# Side-chain substitutions in a minibinder for ADP-ribosylation/crystallin J1

The target was ADP-ribosylation/crystallin J1.

Target sequence: MAGTAFGRLTSPPMTERRTESGTTTLWRPTGPEELALVEASGWTAWPPRLPEQPIFYPVLNEDYAVRIARDWNVPASGSGHVTRFEADTAFLARYPVRRAGGETILELWVPAEELTEFNRHIVGRIEVVREFHAPA

Starting binder sequence: MSQEQMEEAFKEVLEDMVEDLPEEERKKANKILDDKLLSKIAKFLANLFKYLKNKGISGSDAFIITAGVADDIIEAIVNL

All structures and binding outcomes reported here were predicted by computation, and none was measured.

## 1. F49V

In the starting design, which served as the first reference, F49 on binder helix 3 packed against target W72. The F49V mutant underperformed in silico and was not retained. Valine still reached W72, but its small side chain probably covered less of the indole than the phenyl ring had.

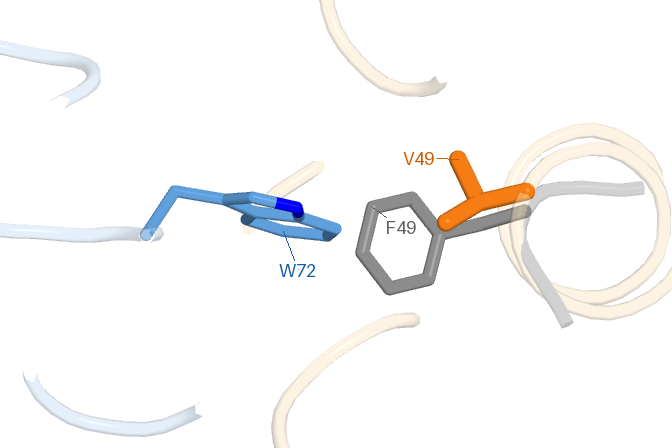
F49V is shown beside target W72, with the old side chain in gray, the new one in orange and the target in blue. Each close-up shows one of several predicted models, with close polar atoms joined by dashes; only those that persist from model to model count as bonds in the text.

## 2. D61V

D61, on binder helix 4, formed salt bridges with target R28 and R49 and lay against target Y57. With D61V, predicted affinity decreased sharply, and the substitution was dropped. The mutant could not be placed reliably on the target. Removing a carboxylate from between two arginines was the likely cause, since valine offers them neither charge nor hydrogen bonds.

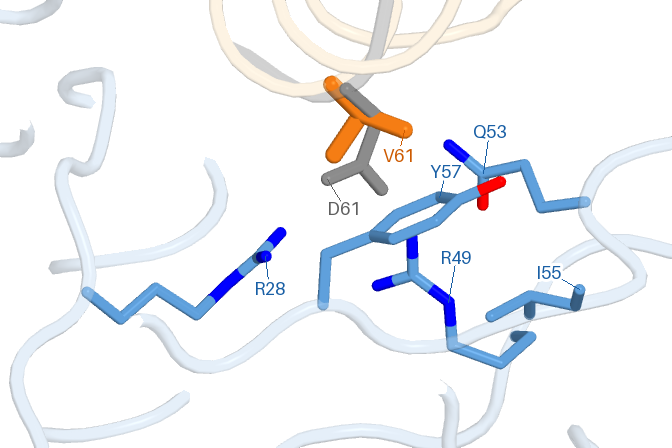
D61V is overlaid on the earlier pose, among target R28, R49, Q53, I55 and Y57.

## 3. F10Y

F10, on binder helix 1, also rested against target W72. Replacing it with tyrosine left the modelled interaction about as strong as before, so the reference stood. Y10 kept the contact, suggesting that the ring did the packing and the added hydroxyl was simply tolerated.

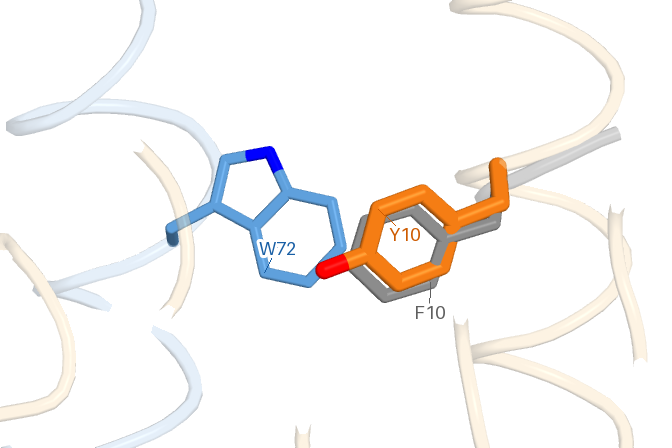
F10Y is drawn with target W72.

## 4. D61N and E75R

Two acids on binder helix 4 were replaced together: D61, paired with target R28 and R49, became asparagine, and E75, paired with target R99, became arginine. The mutant was expected to be a much weaker binder and was set aside. No dependable binding mode emerged. Asparagine keeps the shape of aspartate without its charge, while arginine at position 75 could repel target R99. Either or both may have been responsible.

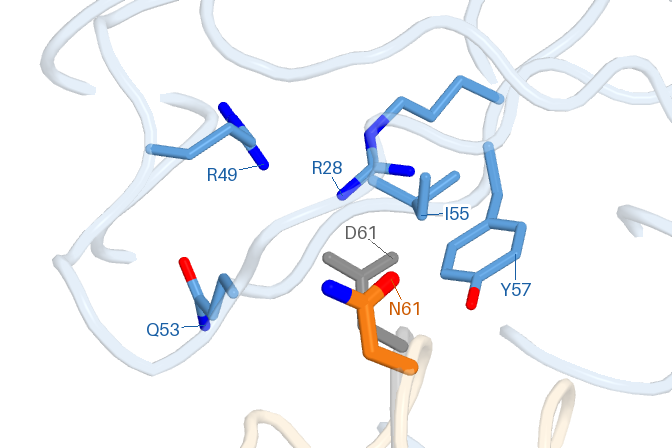
D61N is shown near target R28, R49, Q53, I55 and Y57.

## 5. D61Q and D71N

This mutant put amides in place of binder D61, the partner of target R28 and R49, and binder D71, which bridged to target R99 and touched A100 from further along helix 4. The modelled interaction became far weaker, and the starting design remained the reference. The position of the binder was again uncertain. The two substitutions were not separated, but loss of the charge at position 61 was common to all three mutants that had lacked a clear pose.

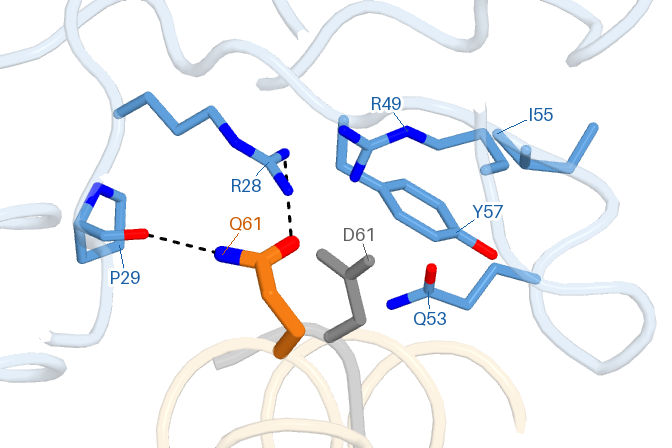
D61Q appears with target R28, P29, R49, Q53, I55 and Y57.

## 6. K53Q and S60D

K53, on binder helix 3, only grazed target A76. S60, on helix 4, lay against target P29 and hydrogen-bonded to the P29 backbone and to target N73. With K53Q and S60D together, the mutant outperformed the reference in silico and replaced it.

Binder Q53 stayed at the fringe. D60 gained a salt bridge with target R28, packed against P29 and N73, and kept a hydrogen bond to N73. Elsewhere, binder D20 came into contact with target G101. A second acid beside R28 was a plausible source of the gain, although neither substitution was tested alone.

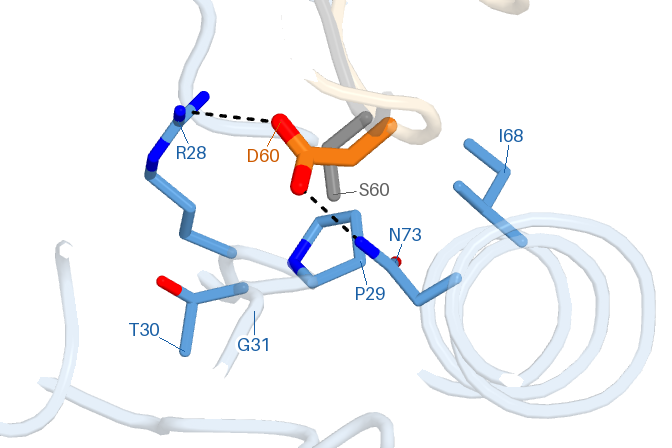
S60D is drawn among target R28, P29, T30, G31, I68 and N73.

## 7. F63I

The ring of F63, on binder helix 4, sat against target I68 and W72. Predicted affinity decreased with F63I, and phenylalanine was kept. Isoleucine touched target W72, N73 and A76 instead, and the binder shifted. Binder V13 reached target D71 and W72, and binder I64 met P29, but binder M1 and A9 left W72 and D20 left G101. The shorter, branched side chain apparently could not hold the register set by the flat ring.

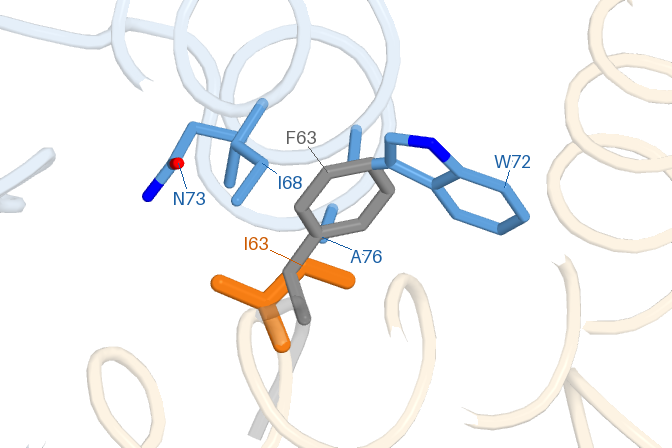
F63I is shown with target I68, W72, N73 and A76, with the old binder superimposed on the new pose.

## 8. G68Q and D71N

Both substitutions fell on binder helix 4. In the reference, G68 made a backbone hydrogen bond to target R98, while D71 formed a salt bridge with R98 and touched target A100. The modelled interaction got stronger, and this mutant became the reference.

Binder Q68 packed against target Y57 and W109 and hydrogen-bonded to E107. Binder N71 gave up the salt bridge and lay against target A100 and G101, while binder D20 lost its G101 contact. Glutamine probably filled space that glycine had left empty, though the credit could not be divided. The compatibility of N71 with a gain here also pointed toward D61Q as the main liability in mutant 5.

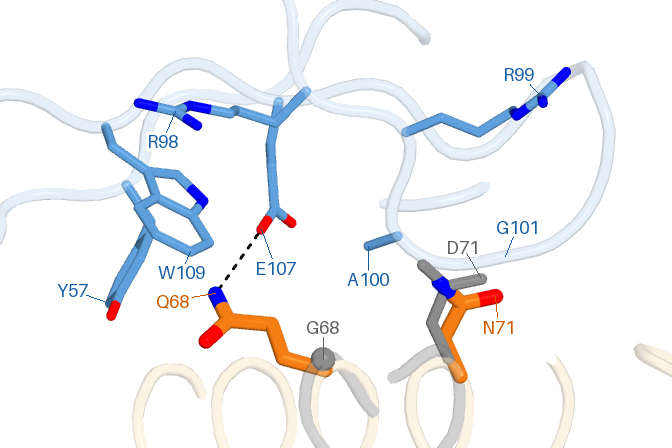
G68Q and D71N are drawn with target Y57, R98, R99, A100, G101, E107 and W109.

## 9. M1Y and F63I

M1, at the binder's N-terminus, touched target W72 and P75, and binder F63 packed against target Y64, I68 and W72. Combining M1Y with F63I gave a mutant that underperformed in silico, and neither was carried forward.

Y1 touched only P75, and I63 again settled against target W72, N73 and A76 as the binder moved. Binder A9 traded W72 for P75 and V13 met target D71 and W72, while F49 lost W72 and D60 lost its bridge to R28. The resemblance to mutant 7 implicated F63I and left the effect of M1Y unresolved.

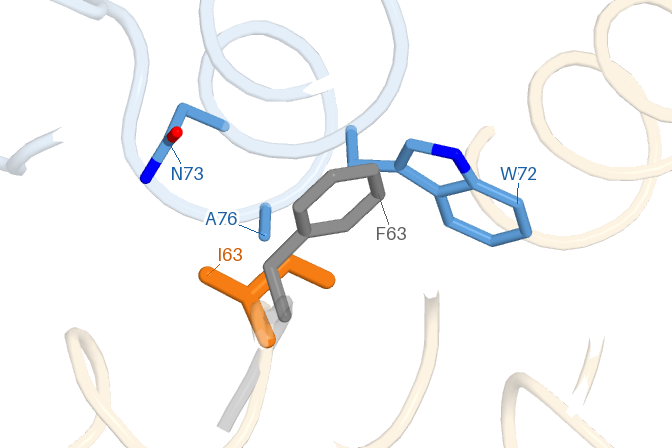
F63I appears beside target W72, N73 and A76, with the old binder laid over the new pose.

## 10. D16E

D16, on binder helix 1, made only marginal contact with target R67. Predicted affinity increased with D16E, which was adopted into the reference. The extra methylene brought the carboxylate close enough for a salt bridge with R67. That bridge may have helped, but glutamate also suits a helix better than aspartate does, and this mutant could not distinguish the two effects.

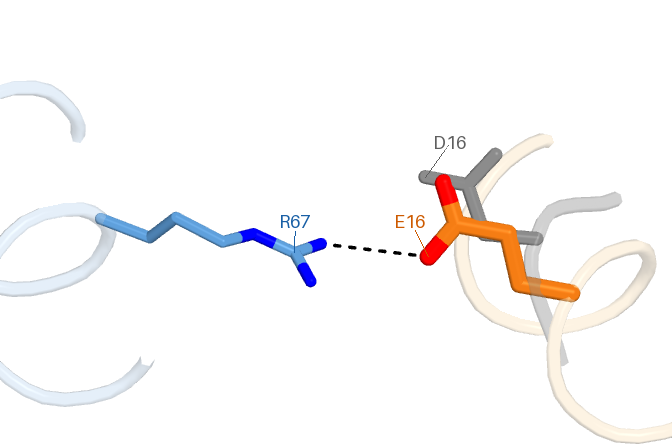
D16E is shown with target R67.

## 11. F63I

F63I was tested alone in the updated reference, where binder F63 still contacted target Y64, I68 and W72. The mutant was expected to be a weaker binder and was discarded. I63 once more moved to target W72, N73 and A76. In the shifted pose, binder A9 gained P75 and V13 gained target D71 and W72, but binder M1, M6 and A9 all lost W72. The same behavior in three backgrounds supported a role for the ring in positioning the binder.

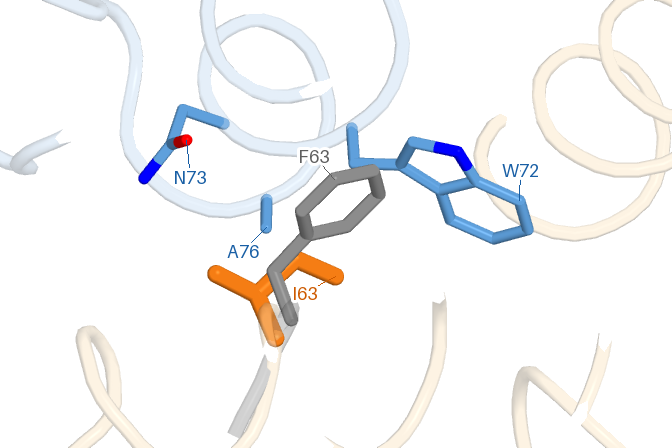
F63I is drawn with target W72, N73 and A76 after superposition of the old binder on the new pose.

## 12. G59A

G59, on binder helix 4, lightly brushed target W72, N73 and A76. The G59A mutant outperformed the reference in silico and took its place. The contacts did not explain this: alanine touched the same residues just as lightly, and binder D60 lost a hydrogen bond to the backbone of target G31. Alanine may instead have stabilized the helix that carries D60, D61 and F63.

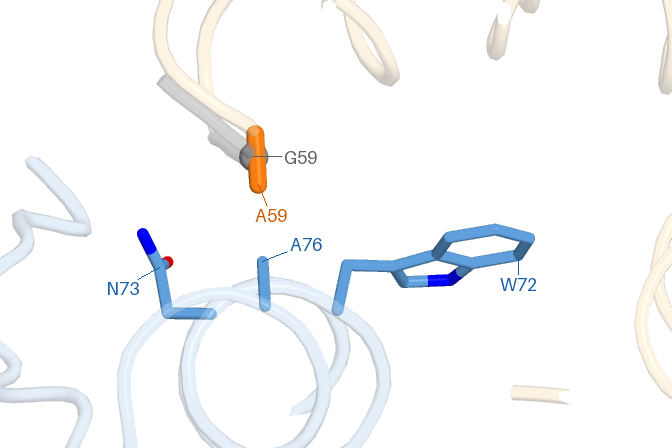
G59A is shown next to target W72, N73 and A76.

## 13. D61Y

Binder D61 now bridged target R28 and R49 and hydrogen-bonded to target Q53. With tyrosine in its place, the modelled interaction got weaker, so aspartate was retained. Y61 packed against target Q53 and Y57 and hydrogen-bonded to the backbone of I55, while binder I57 lost contact with target Q53. Unlike earlier mutants at this position, this one kept a defined pose, perhaps helped by those contacts or by the intervening substitutions. As with valine, asparagine and glutamine, the missing negative charge was the likely penalty.

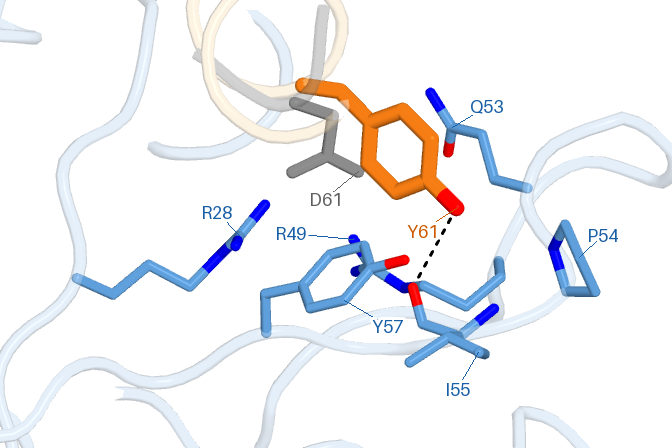
D61Y appears among target R28, R49, Q53, P54, I55 and Y57.

## 14. E16Q

Binder E16, which formed the salt bridge with target R67, was replaced by its neutral counterpart, glutamine. Predicted affinity was essentially unchanged, and the reference kept E16. Q16 made no persistent target contact, while binder I57 picked up target E52. The bridge therefore seemed dispensable, and the earlier gain from D16E may have owed more to replacing aspartate with a longer, helix-favoring residue.

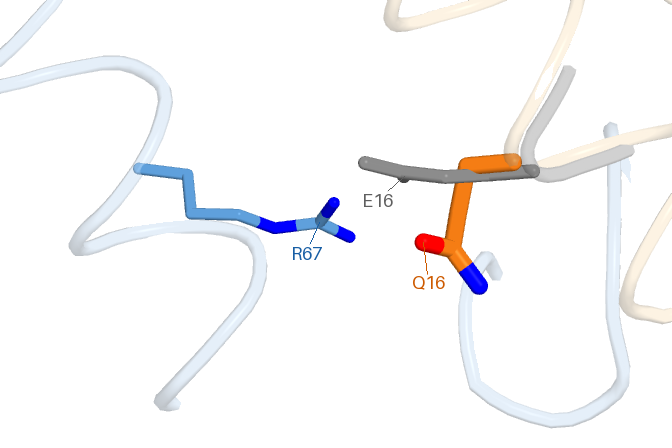
E16Q is drawn with target R67.

## 15. Q53G

Binder Q53, on helix 3, only skimmed target A76. The Q53G mutant performed on a par with the reference in silico and was not adopted. Glycine had no lasting contact with the target, and binder I57 again gained target E52. The glutamine side chain appeared to contribute little.

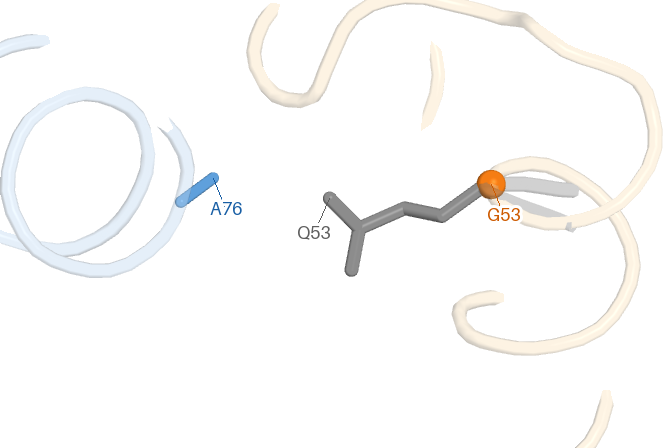
Q53G is shown near target A76.

## 16. Q53M

The same binder glutamine, at the edge of target A76, was changed to methionine. The mutant was expected to bind about as well as the reference, which stayed in place. M53 reached A76 no better than glutamine had. Similar results for polar, hydrophobic and absent side chains suggested a peripheral position and indirectly favored S60D as the useful substitution in mutant 6.

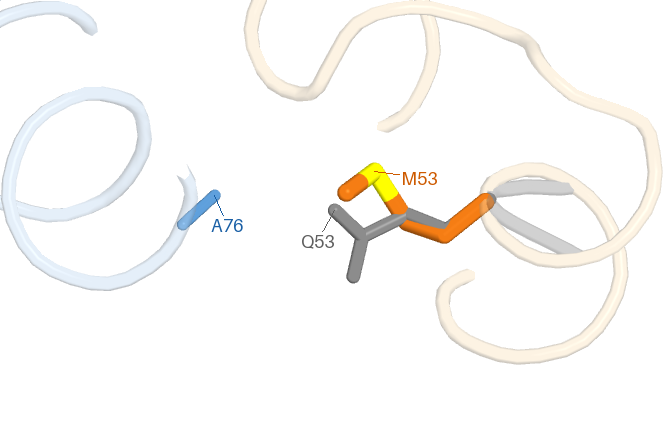
Q53M appears with target A76.

## Final design and interface preferences

The best design overall was mutant 12, carrying D16E, K53Q, G59A, S60D, G68Q and D71N. Its interface was modelled with confidence, and its predicted affinity was far higher than that of the starting design.

Final binder sequence: MSQEQMEEAFKEVLEEMVEDLPEEERKKANKILDDKLLSKIAKFLANLFKYLQNKGISADDAFIITAQVANDIIEAIVNL

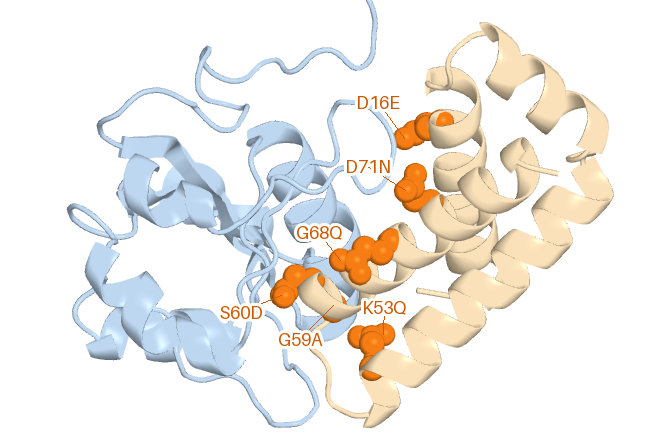
The whole final complex is shown with the target in pale blue, the binder in pale orange and the substituted side chains as orange spheres.

The predictions favored an interface carried mainly by binder helix 4. Its clearest requirement was aspartate at position 61, facing target R28 and R49. A neighboring aspartate at 60 also engaged R28 and was part of an improved design, despite lying near target E34.

The hydrophobic patch of target Y64, I68 and W72 favored phenylalanine at binder position 63. Target W72 was further enclosed by binder M1, M6, A9, F10 and F49, with phenylalanine preferred over valine at 49 and either phenylalanine or tyrosine accepted at 10. Binder I64 and I65 covered target Y57 but were not varied.

Further along helix 4, the models favored binder Q68 and N71 as a pair, the first reaching target Y57, E107 and W109 and the second A100 and G101. Alanine was preferred to glycine at binder position 59, glutamate or glutamine suited 16, and 53 was permissive. The changes to avoid, according to the predictions, were removing the charge at binder position 61 and exchanging the rings at 49 and 63 for smaller, branched side chains.